The binder covers a mostly helical surface of its target, a MarR family transcriptional regulator from Streptomyces. Aromatic and aliphatic side chains lie there among polar and charged ones, with a bit of strand and a loop alongside. Nothing here is measured in an assay: the structures and all effects on binding are a model's predictions.

Target sequence: MTLNADEHALLRLIAQSPEPVAASDFFHTIRPANFERSAAEEDPRRVAWQEKQFGLYKAMIDLHDAGLIRIVHPANGERPDLMEATEAGHAALN

Starting nanobody (VHH): EVQLLESGGGEVQPGGSLRLSCAASGFTLKYYAMSWYRQAPGKQREWVSTIGIFGFTKYAESVKGRFTISRDNAKNTLYLQMSSLRAEDTAVYYCATDQRYGGGNLYGIGKLYWGQGTLVTVKP

Modelled complex:
Amino acid sequence: MTLNADEHALLRLIAQSPEPVAASDFFHTIRPANFERSAAEEDPRRVAWQEKQFGLYKAMIDLHDAGLIRIVHPANGERPDLMEATEAGHAALN
Amino acid sequence: EVQLLESGGGEVQPGGSLRLSCAASGFTLKYYAMSWYRQAPGKQREWVSTIGIFGFTKYAESVKGRFTISRDNAKNTLYLQMSSLRAEDTAVYYCATDQRYGGGNLYGIGKLYWGQGTLVTVKP
């Protein structure tokens, strides 16, 4: 089982959570912003950060497709999908 | 440039079926929750259906059991399969990204995009 750094960090944080969680709640923790929120859309640091956030979205989807996380409570228009690590997900961290 | 282009509308008899398509360009569809809306002449736009990034679906009560939302991420295309069509389903149908259902609305991800619409007419 080979996980990239983002997949591994995200899986670990989800697996450590005592209740189902939105994976996106951890994206800032893994890849913090290094620019002011008022920065222009074209600001190079904002653009680079957005690419990293998109990579974390890809990591979340790839973990789900690999069976390492699963949806416990589907999104409902007011909150995102809430998810947990599977048995395979816990094993991949060991 | 981001675009959503609906197609597949047309005239159909009551009880008939149509499949609407929404081709996305300028972004990767699988990372967005997506919705269909419709607007009949003289009426307000109403929500029809939503599909989440992991395949979760929701439907308006008026279309449950008759419409099926789906997507083909390899083709970057959203679909609405409509069956058992009724006169009251006559409307222009629009696809749109849905900023509230996917996790994509973090720090500017998940912008709202709308298509131009495709007309569905169910004959009397």

Numbering is sequential along each chain, with no antibody scheme. Each trial mutates the running best, initially the starting nanobody, and is compared with it.

## Trial 1: positions 56 and 101

The mutations are phenylalanine 56 to aspartate in CDR2 and tyrosine 101 to phenylalanine in CDR3. Phe56 rests on the target's loop at Ala75 and Asn76, and Tyr101 at Gly77. Due to this pair, the predicted interaction is undermined, and the model cannot place the binder reliably. Trading a packing ring for a charge may be costly, but neither mutation is isolated.

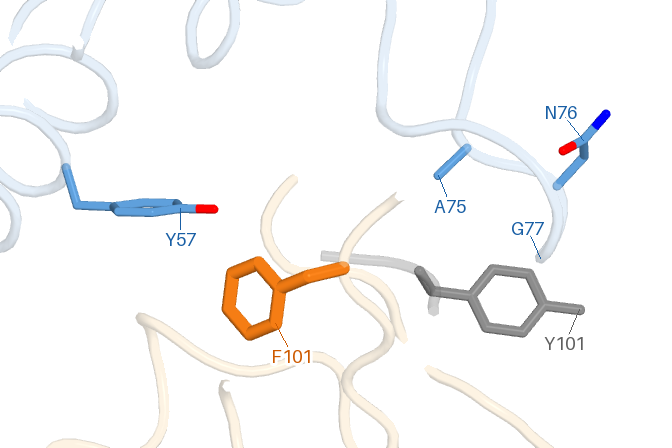
Tyrosine 101 to phenylalanine, overlaid on the earlier pose near target Tyr57 and Ala75 to Gly77, with the old side chain gray, the new orange and target residues blue. Only one of the repeated predictions is pictured each time, with dashes for its possible hydrogen bonds; only those that persist from model to model count as bonds in the text.

## Trial 2: positions 102 and 105

In CDR3, glycine 102 goes to leucine and asparagine 105 to tyrosine. Both originals only graze target Tyr57. With these mutations, the binder appears in the model to bind more tightly, and becomes the running best.

Leu102 lies against target Tyr57, and Tyr105 against target Ser24. The binder shifts, bringing its Tyr31 onto target Asp62, while Tyr101 leaves target Gly77 and Gly104 loses its backbone hydrogen bond to target Tyr57. The added packing probably outweighs those losses.

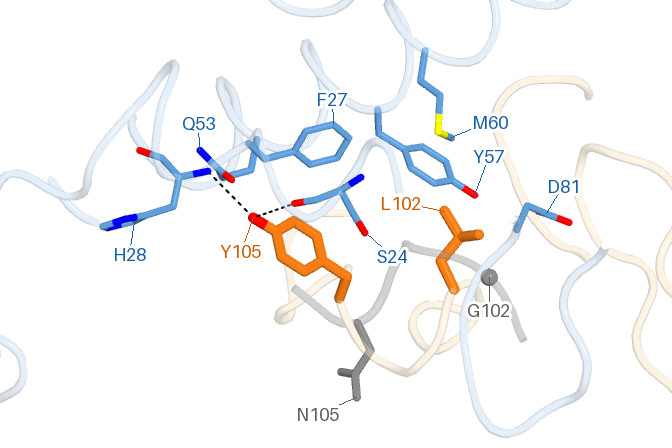
Glycine 102 to leucine and asparagine 105 to tyrosine, with target residues including Ser24 and Tyr57.

## Trial 3: positions 101 and 105

Tyrosine 101, now without a stable partner, goes to phenylalanine, and tyrosine 105, on target Ser24, to threonine. For this pair, the model expects binding to hold about level, and the running best stays. Neither new residue keeps a lasting contact, suggesting that the Ser24 contact contributes little.

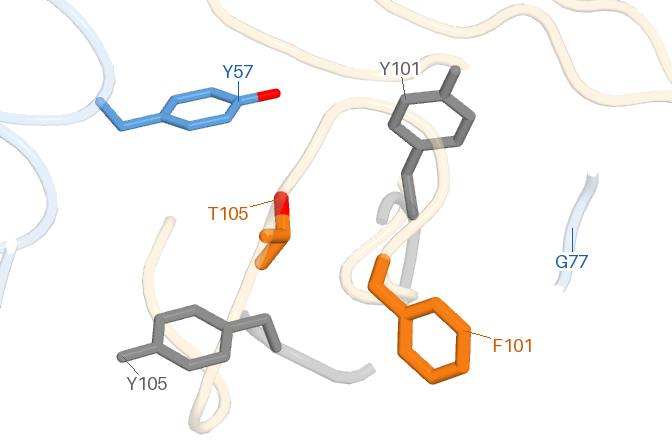
Tyrosine 101 to phenylalanine and tyrosine 105 to threonine, with target Tyr57 and Gly77 and the old binder overlaid on the new pose.

## Trial 4: position 54

The binder's phenylalanine 54 goes to leucine. This CDR2 ring nestles among target Met60, Ile61, His64, Ile71, Asp81 and Met83. Due to the mutation, the predicted interaction is severely undermined, and no dependable pose emerges. Leucine is still hydrophobic, so the ring's size and flat shape probably matter.

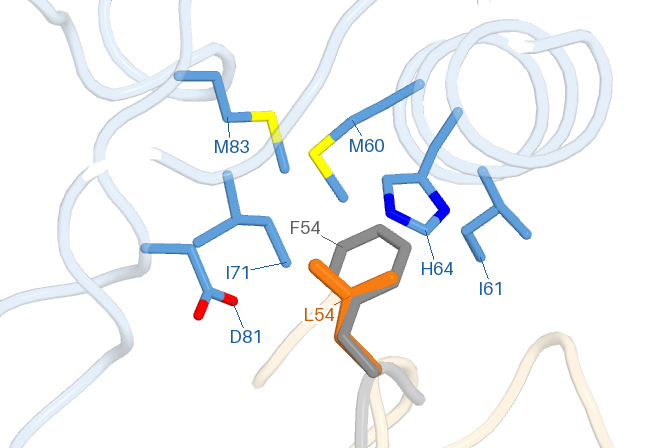
Phenylalanine 54 to leucine, overlaid on the earlier pose near target Met60, Ile61 and His64.

## Trial 5: position 54

The same phenylalanine 54, in its largely nonpolar pocket, goes to asparagine. With asparagine, the modelled binder appears to bind far less tightly, and its placement is uncertain. A small polar amide would presumably underfill the pocket and be costly to remove from water.

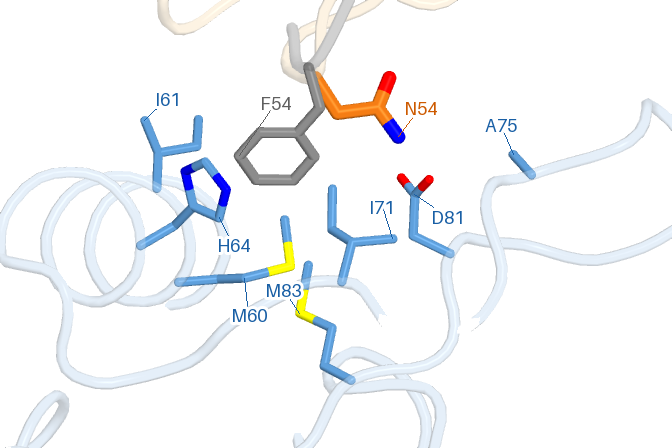
Phenylalanine 54 to asparagine, overlaid on the earlier pose near target Met60, Ile71 and Asp81.

## Trial 6: positions 30 and 101

Lysine 30 goes to isoleucine and tyrosine 101 to leucine. Lys30, in CDR1, forms salt bridges with target Asp62 and Asp65, while Tyr101 has no regular partner. For this pair, the model expects binding to fall sharply, and offers no reliable pose. Lost charge pairing is a plausible cause, though Leu101 may contribute.

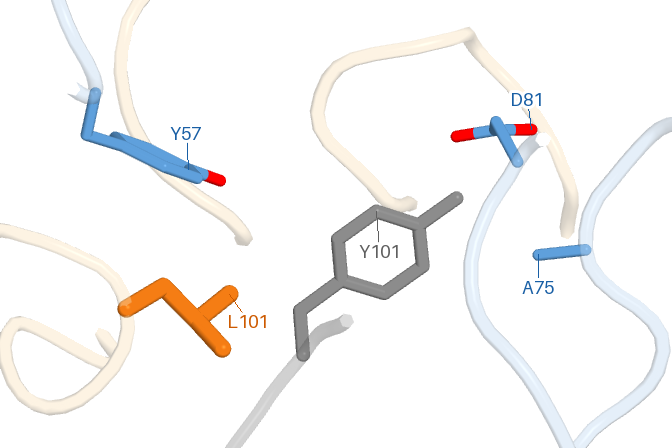
Tyrosine 101 to leucine, overlaid on the earlier pose near target Tyr57, Ala75 and Asp81.

## Trial 7: position 31

Tyrosine 31 goes to asparagine. This CDR1 tyrosine lies along target Lys58, Ile61 and Asp62, and hydrogen-bonds to that aspartate. Due to the swap, the computed interaction is badly undermined, leaving the pose unresolved. Asparagine can form hydrogen bonds, but likely lacks the reach and packing surface needed here.

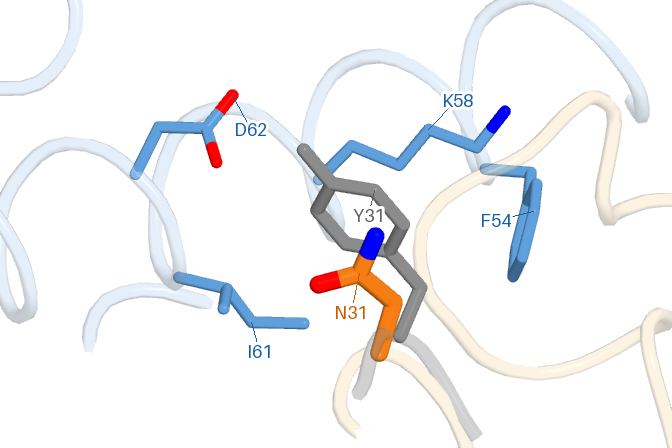
Tyrosine 31 to asparagine, overlaid on the earlier pose near target Lys58, Ile61 and Asp62.

## Trial 8: position 31

Next is tyrosine 31 to tryptophan, at the same spot on target Lys58, Ile61 and Asp62. With tryptophan, the binder is predicted to bind much less tightly, and has no trustworthy placement. Being aromatic seems insufficient: the larger ring may fit poorly, and it lacks tyrosine's hydroxyl.

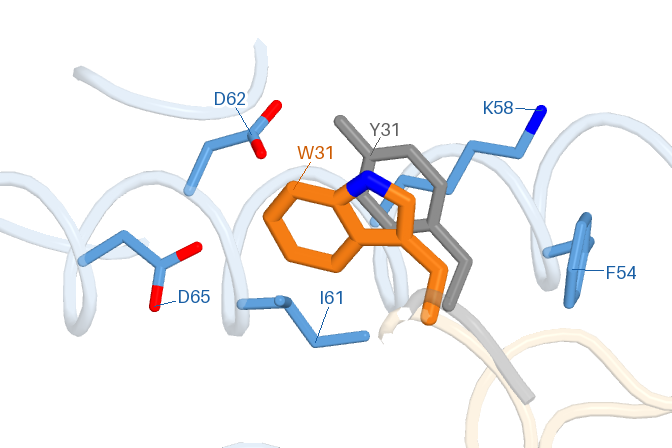
Tyrosine 31 to tryptophan, overlaid on the earlier pose near target Lys58, Asp62 and Asp65.

## Trial 9: positions 32 and 108

Tyrosine 32 goes to leucine in CDR1, and glycine 108 to histidine in CDR3. Tyr32 leans on target Phe54, and Gly108 skims target Gln50. For these mutations, the model expects binding to fall.

Leu32 touches target Phe54 and Tyr57, and His108 makes a backbone hydrogen bond to target Arg37. The binder moves, gaining contacts with target Met60, Phe35 and Arg46, but loses the Lys30 salt bridges and the Tyr31 hydrogen bond. The new contacts apparently cannot compensate for those polar anchors.

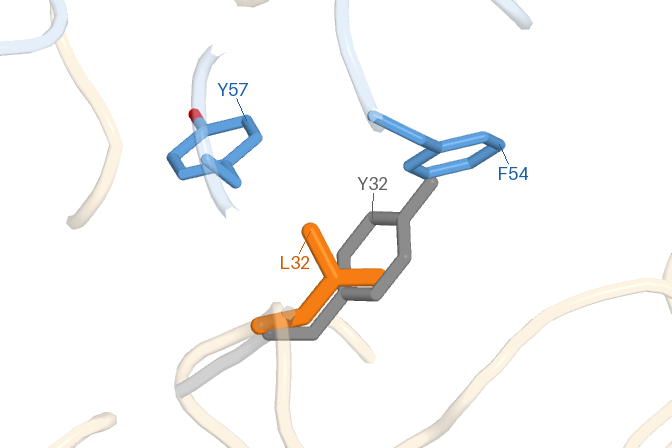
Tyrosine 32 to leucine near target Phe54 and Tyr57, with the old binder overlaid on the new pose.

## Trial 10: position 31

Tyrosine 31 to phenylalanine removes just the hydroxyl from the residue that hydrogen-bonds to target Asp62. Due to this mutation, the predicted interaction is undermined. Phe31 sits against target Phe54, Lys58 and Ile61, but no longer engages Asp62. The loss is milder than with asparagine or tryptophan, suggesting that ring fit and hydroxyl both count.

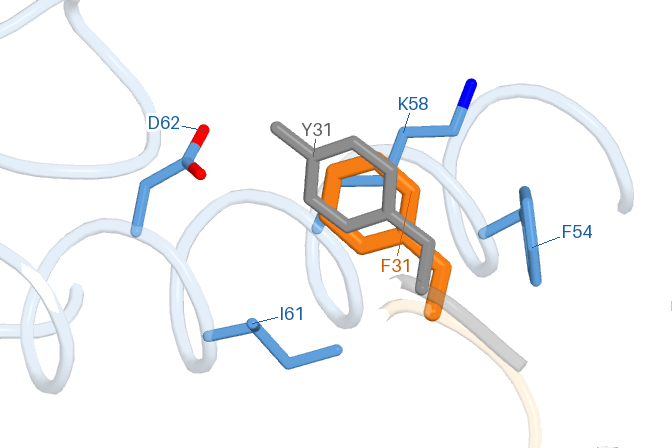
Tyrosine 31 to phenylalanine near target Phe54, Lys58, Ile61 and Asp62.

## Trial 11: positions 32 and 54

Tyrosine 32, which touches target Phe54, goes to isoleucine. The binder's own phenylalanine 54, in the pocket around target Met60, goes to lysine. With both, the modelled binder appears to bind far less tightly and finds no convincing pose. Burying a charge is a likely problem, though Ile32's share is unknown.

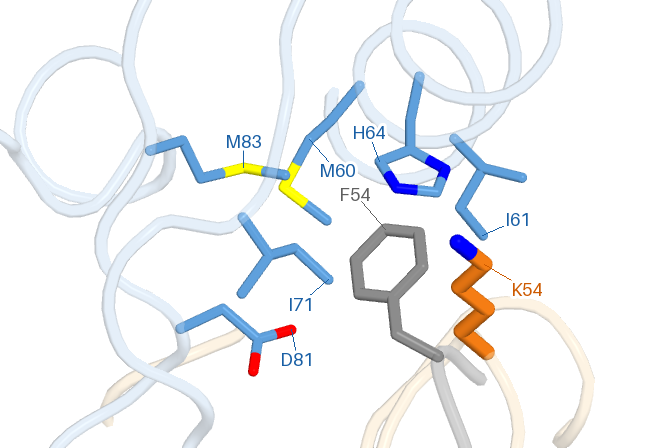
Phenylalanine 54 to lysine near target Met60, His64, Ile71 and Asp81.

## Trial 12: position 54

The binder's phenylalanine 54, whose pocket includes target Asp81, goes to arginine. For arginine, the model expects binding to fall steeply, with no settled pose. The nearby acid apparently cannot offset putting a long, charged side chain among methionines and isoleucines.

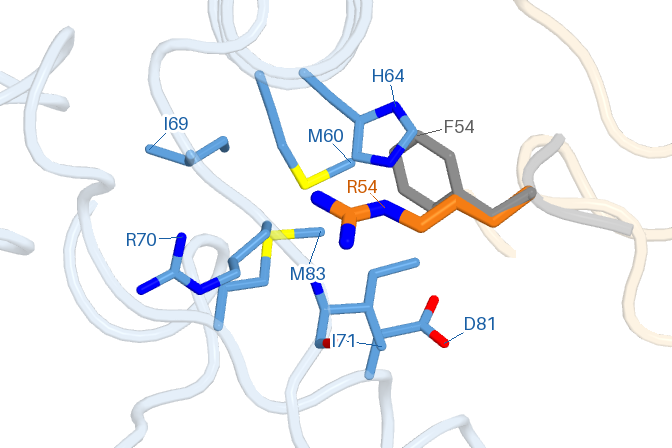
Phenylalanine 54 to arginine, overlaid on the earlier pose near target Met60, Ile71 and Asp81.

## Trial 13: position 30

Lysine 30, the partner of target Asp62 and Asp65, goes to leucine. Due to this single mutation, the predicted interaction is undermined, and the pose becomes uncertain. Leucine cannot pair with either acid, which supports a role for the positive charge.

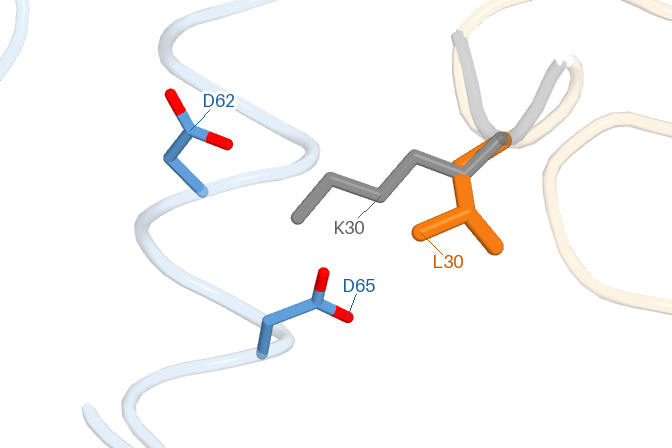
Lysine 30 to leucine, overlaid on the earlier pose near target Asp62 and Asp65.

## Trial 14: positions 31 and 109

Tyrosine 31, bonded to target Asp62, goes to threonine. Isoleucine 109, in CDR3 against target Gln53 and Phe54, goes to valine. With these, the binder is predicted to bind far less tightly and cannot be positioned reliably. Losing the ring at 31 would fit the earlier results, but the shorter valine may also cost packing.

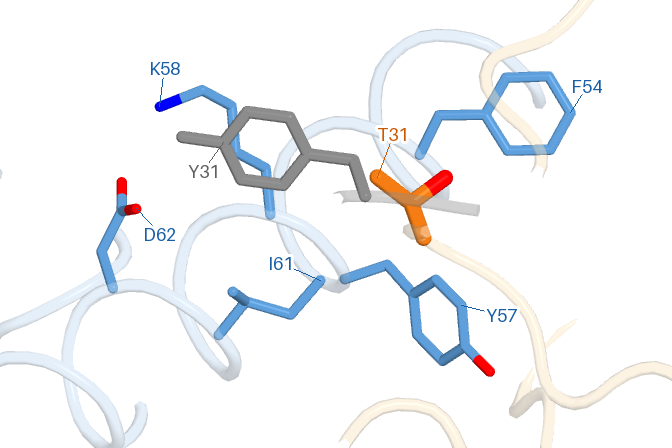
Tyrosine 31 to threonine near target Lys58, Ile61 and Asp62.

## Trial 15: positions 56 and 109

Phenylalanine 56, on target Ala75 and Asn76, goes to glutamate, and isoleucine 109, on target Gln53 and Phe54, to valine. For this pair, the model expects binding to fall a long way, and gives no clear pose. An acid may suit the target's loop poorly, although both acidic variants at 56 carry a second mutation.

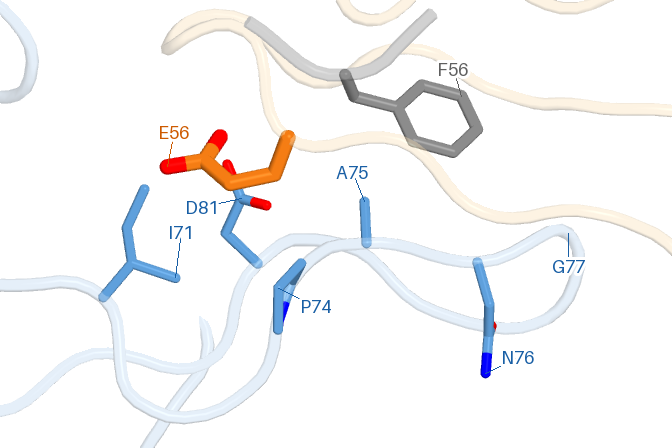
Phenylalanine 56 to glutamate near target Ile71, Pro74, Ala75 and Asn76.

## Trial 16: position 53

Isoleucine 53, in CDR2 against target Tyr57 and Ile61, goes to valine. Due to this mutation, the predicted interaction is reinforced, and the variant becomes the running best. Val53 touches the same residues, so the contacts do not explain the gain.

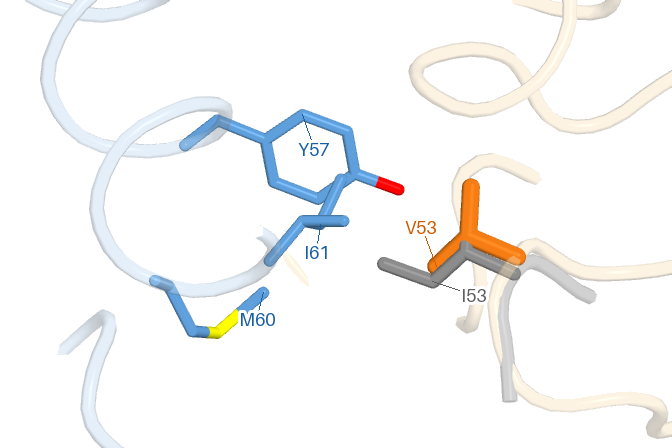
Isoleucine 53 to valine near target Tyr57, Met60 and Ile61.

## Trial 17: position 110

Glycine 110, a CDR3 residue just brushing target Phe54, goes to aspartate. With aspartate, the modelled binder appears to bind less tightly. Asp110 finds no stable partner, although binder Leu106 gains contact with target Tyr57. A carboxylate is probably a poor match for this aromatic surface.

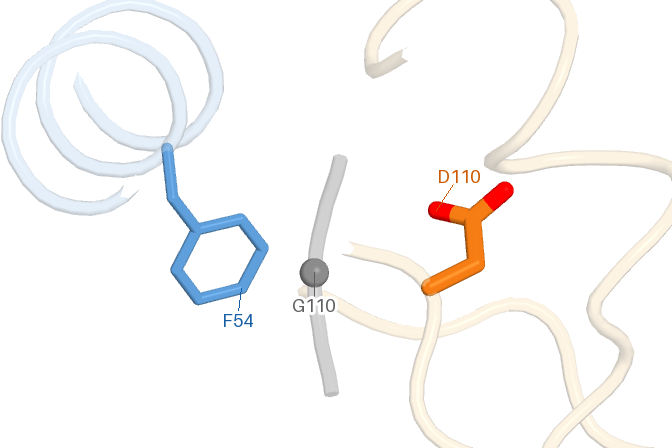
Glycine 110 to aspartate near target Phe54.

## Trial 18: position 110

The same glycine 110, at the edge of target Phe54, goes to isoleucine. For isoleucine, the model expects binding to rise, making this the running best. Ile110 presses against target Phe54 and Tyr57. As the binder shifts, Tyr101 reaches target Asn76 and Gly77, Tyr105 meets target Phe27, and binder Phe54 leaves target Met83. Covering the aromatic patch with a hydrophobic side chain likely helps, as may the repositioning.

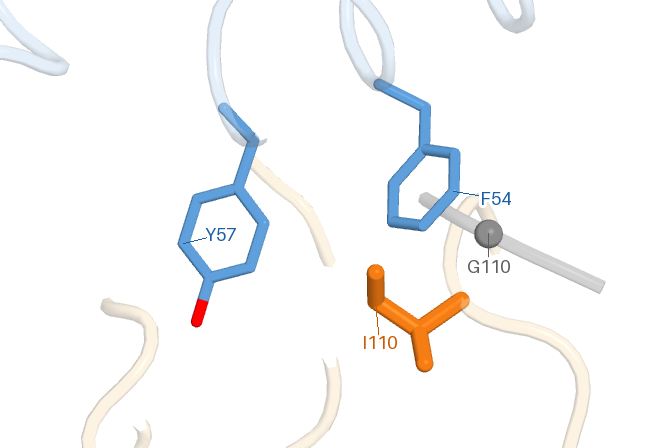
Glycine 110 to isoleucine near target Phe54 and Tyr57.

## What the predictions favor

The best design overall carries Val53, Leu102, Tyr105 and Ile110, and its predicted binding ranks far above the start's.

Its sequence: EVQLLESGGGEVQPGGSLRLSCAASGFTLKYYAMSWYRQAPGKQREWVSTIGVFGFTKYAESVKGRFTISRDNAKNTLYLQMSSLRAEDTAVYYCATDQRYLGGYLYGIIKLYWGQGTLVTVKP

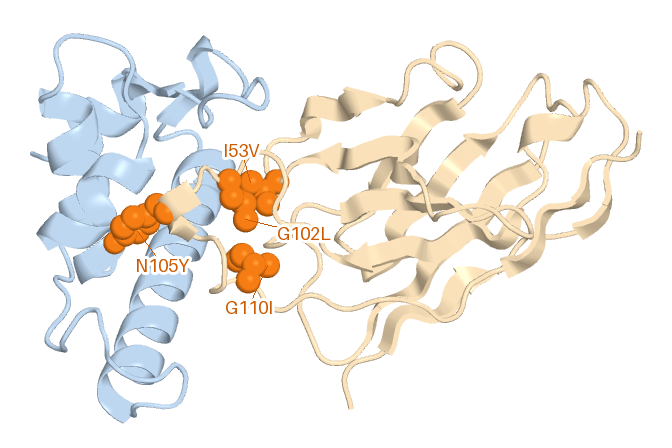
The whole final complex, with the target pale blue, the binder pale orange and side chains differing from the start as orange spheres.

The predictions favor a binder anchored by phenylalanine at 54, in the pocket around target Met60, Ile61, His64 and Ile71. They also favor tyrosine at 31, lying on the helix and hydrogen-bonding to target Asp62, and lysine at 30, pairing with target Asp62 and Asp65.

Around target Phe54 and Tyr57, they favor hydrophobic cover, supplied by binder Tyr32, Val53, Leu102, Leu106 and Ile110. Binder Phe56, finally resting on target Ile71 and Pro74, and Ile109 also look worth keeping, though that evidence comes from paired mutations.

The changes to avoid, by these predictions, are smaller or charged replacements at 54, departures from tyrosine at 31, loss of the charge at 30, and acids at 110 and probably 56.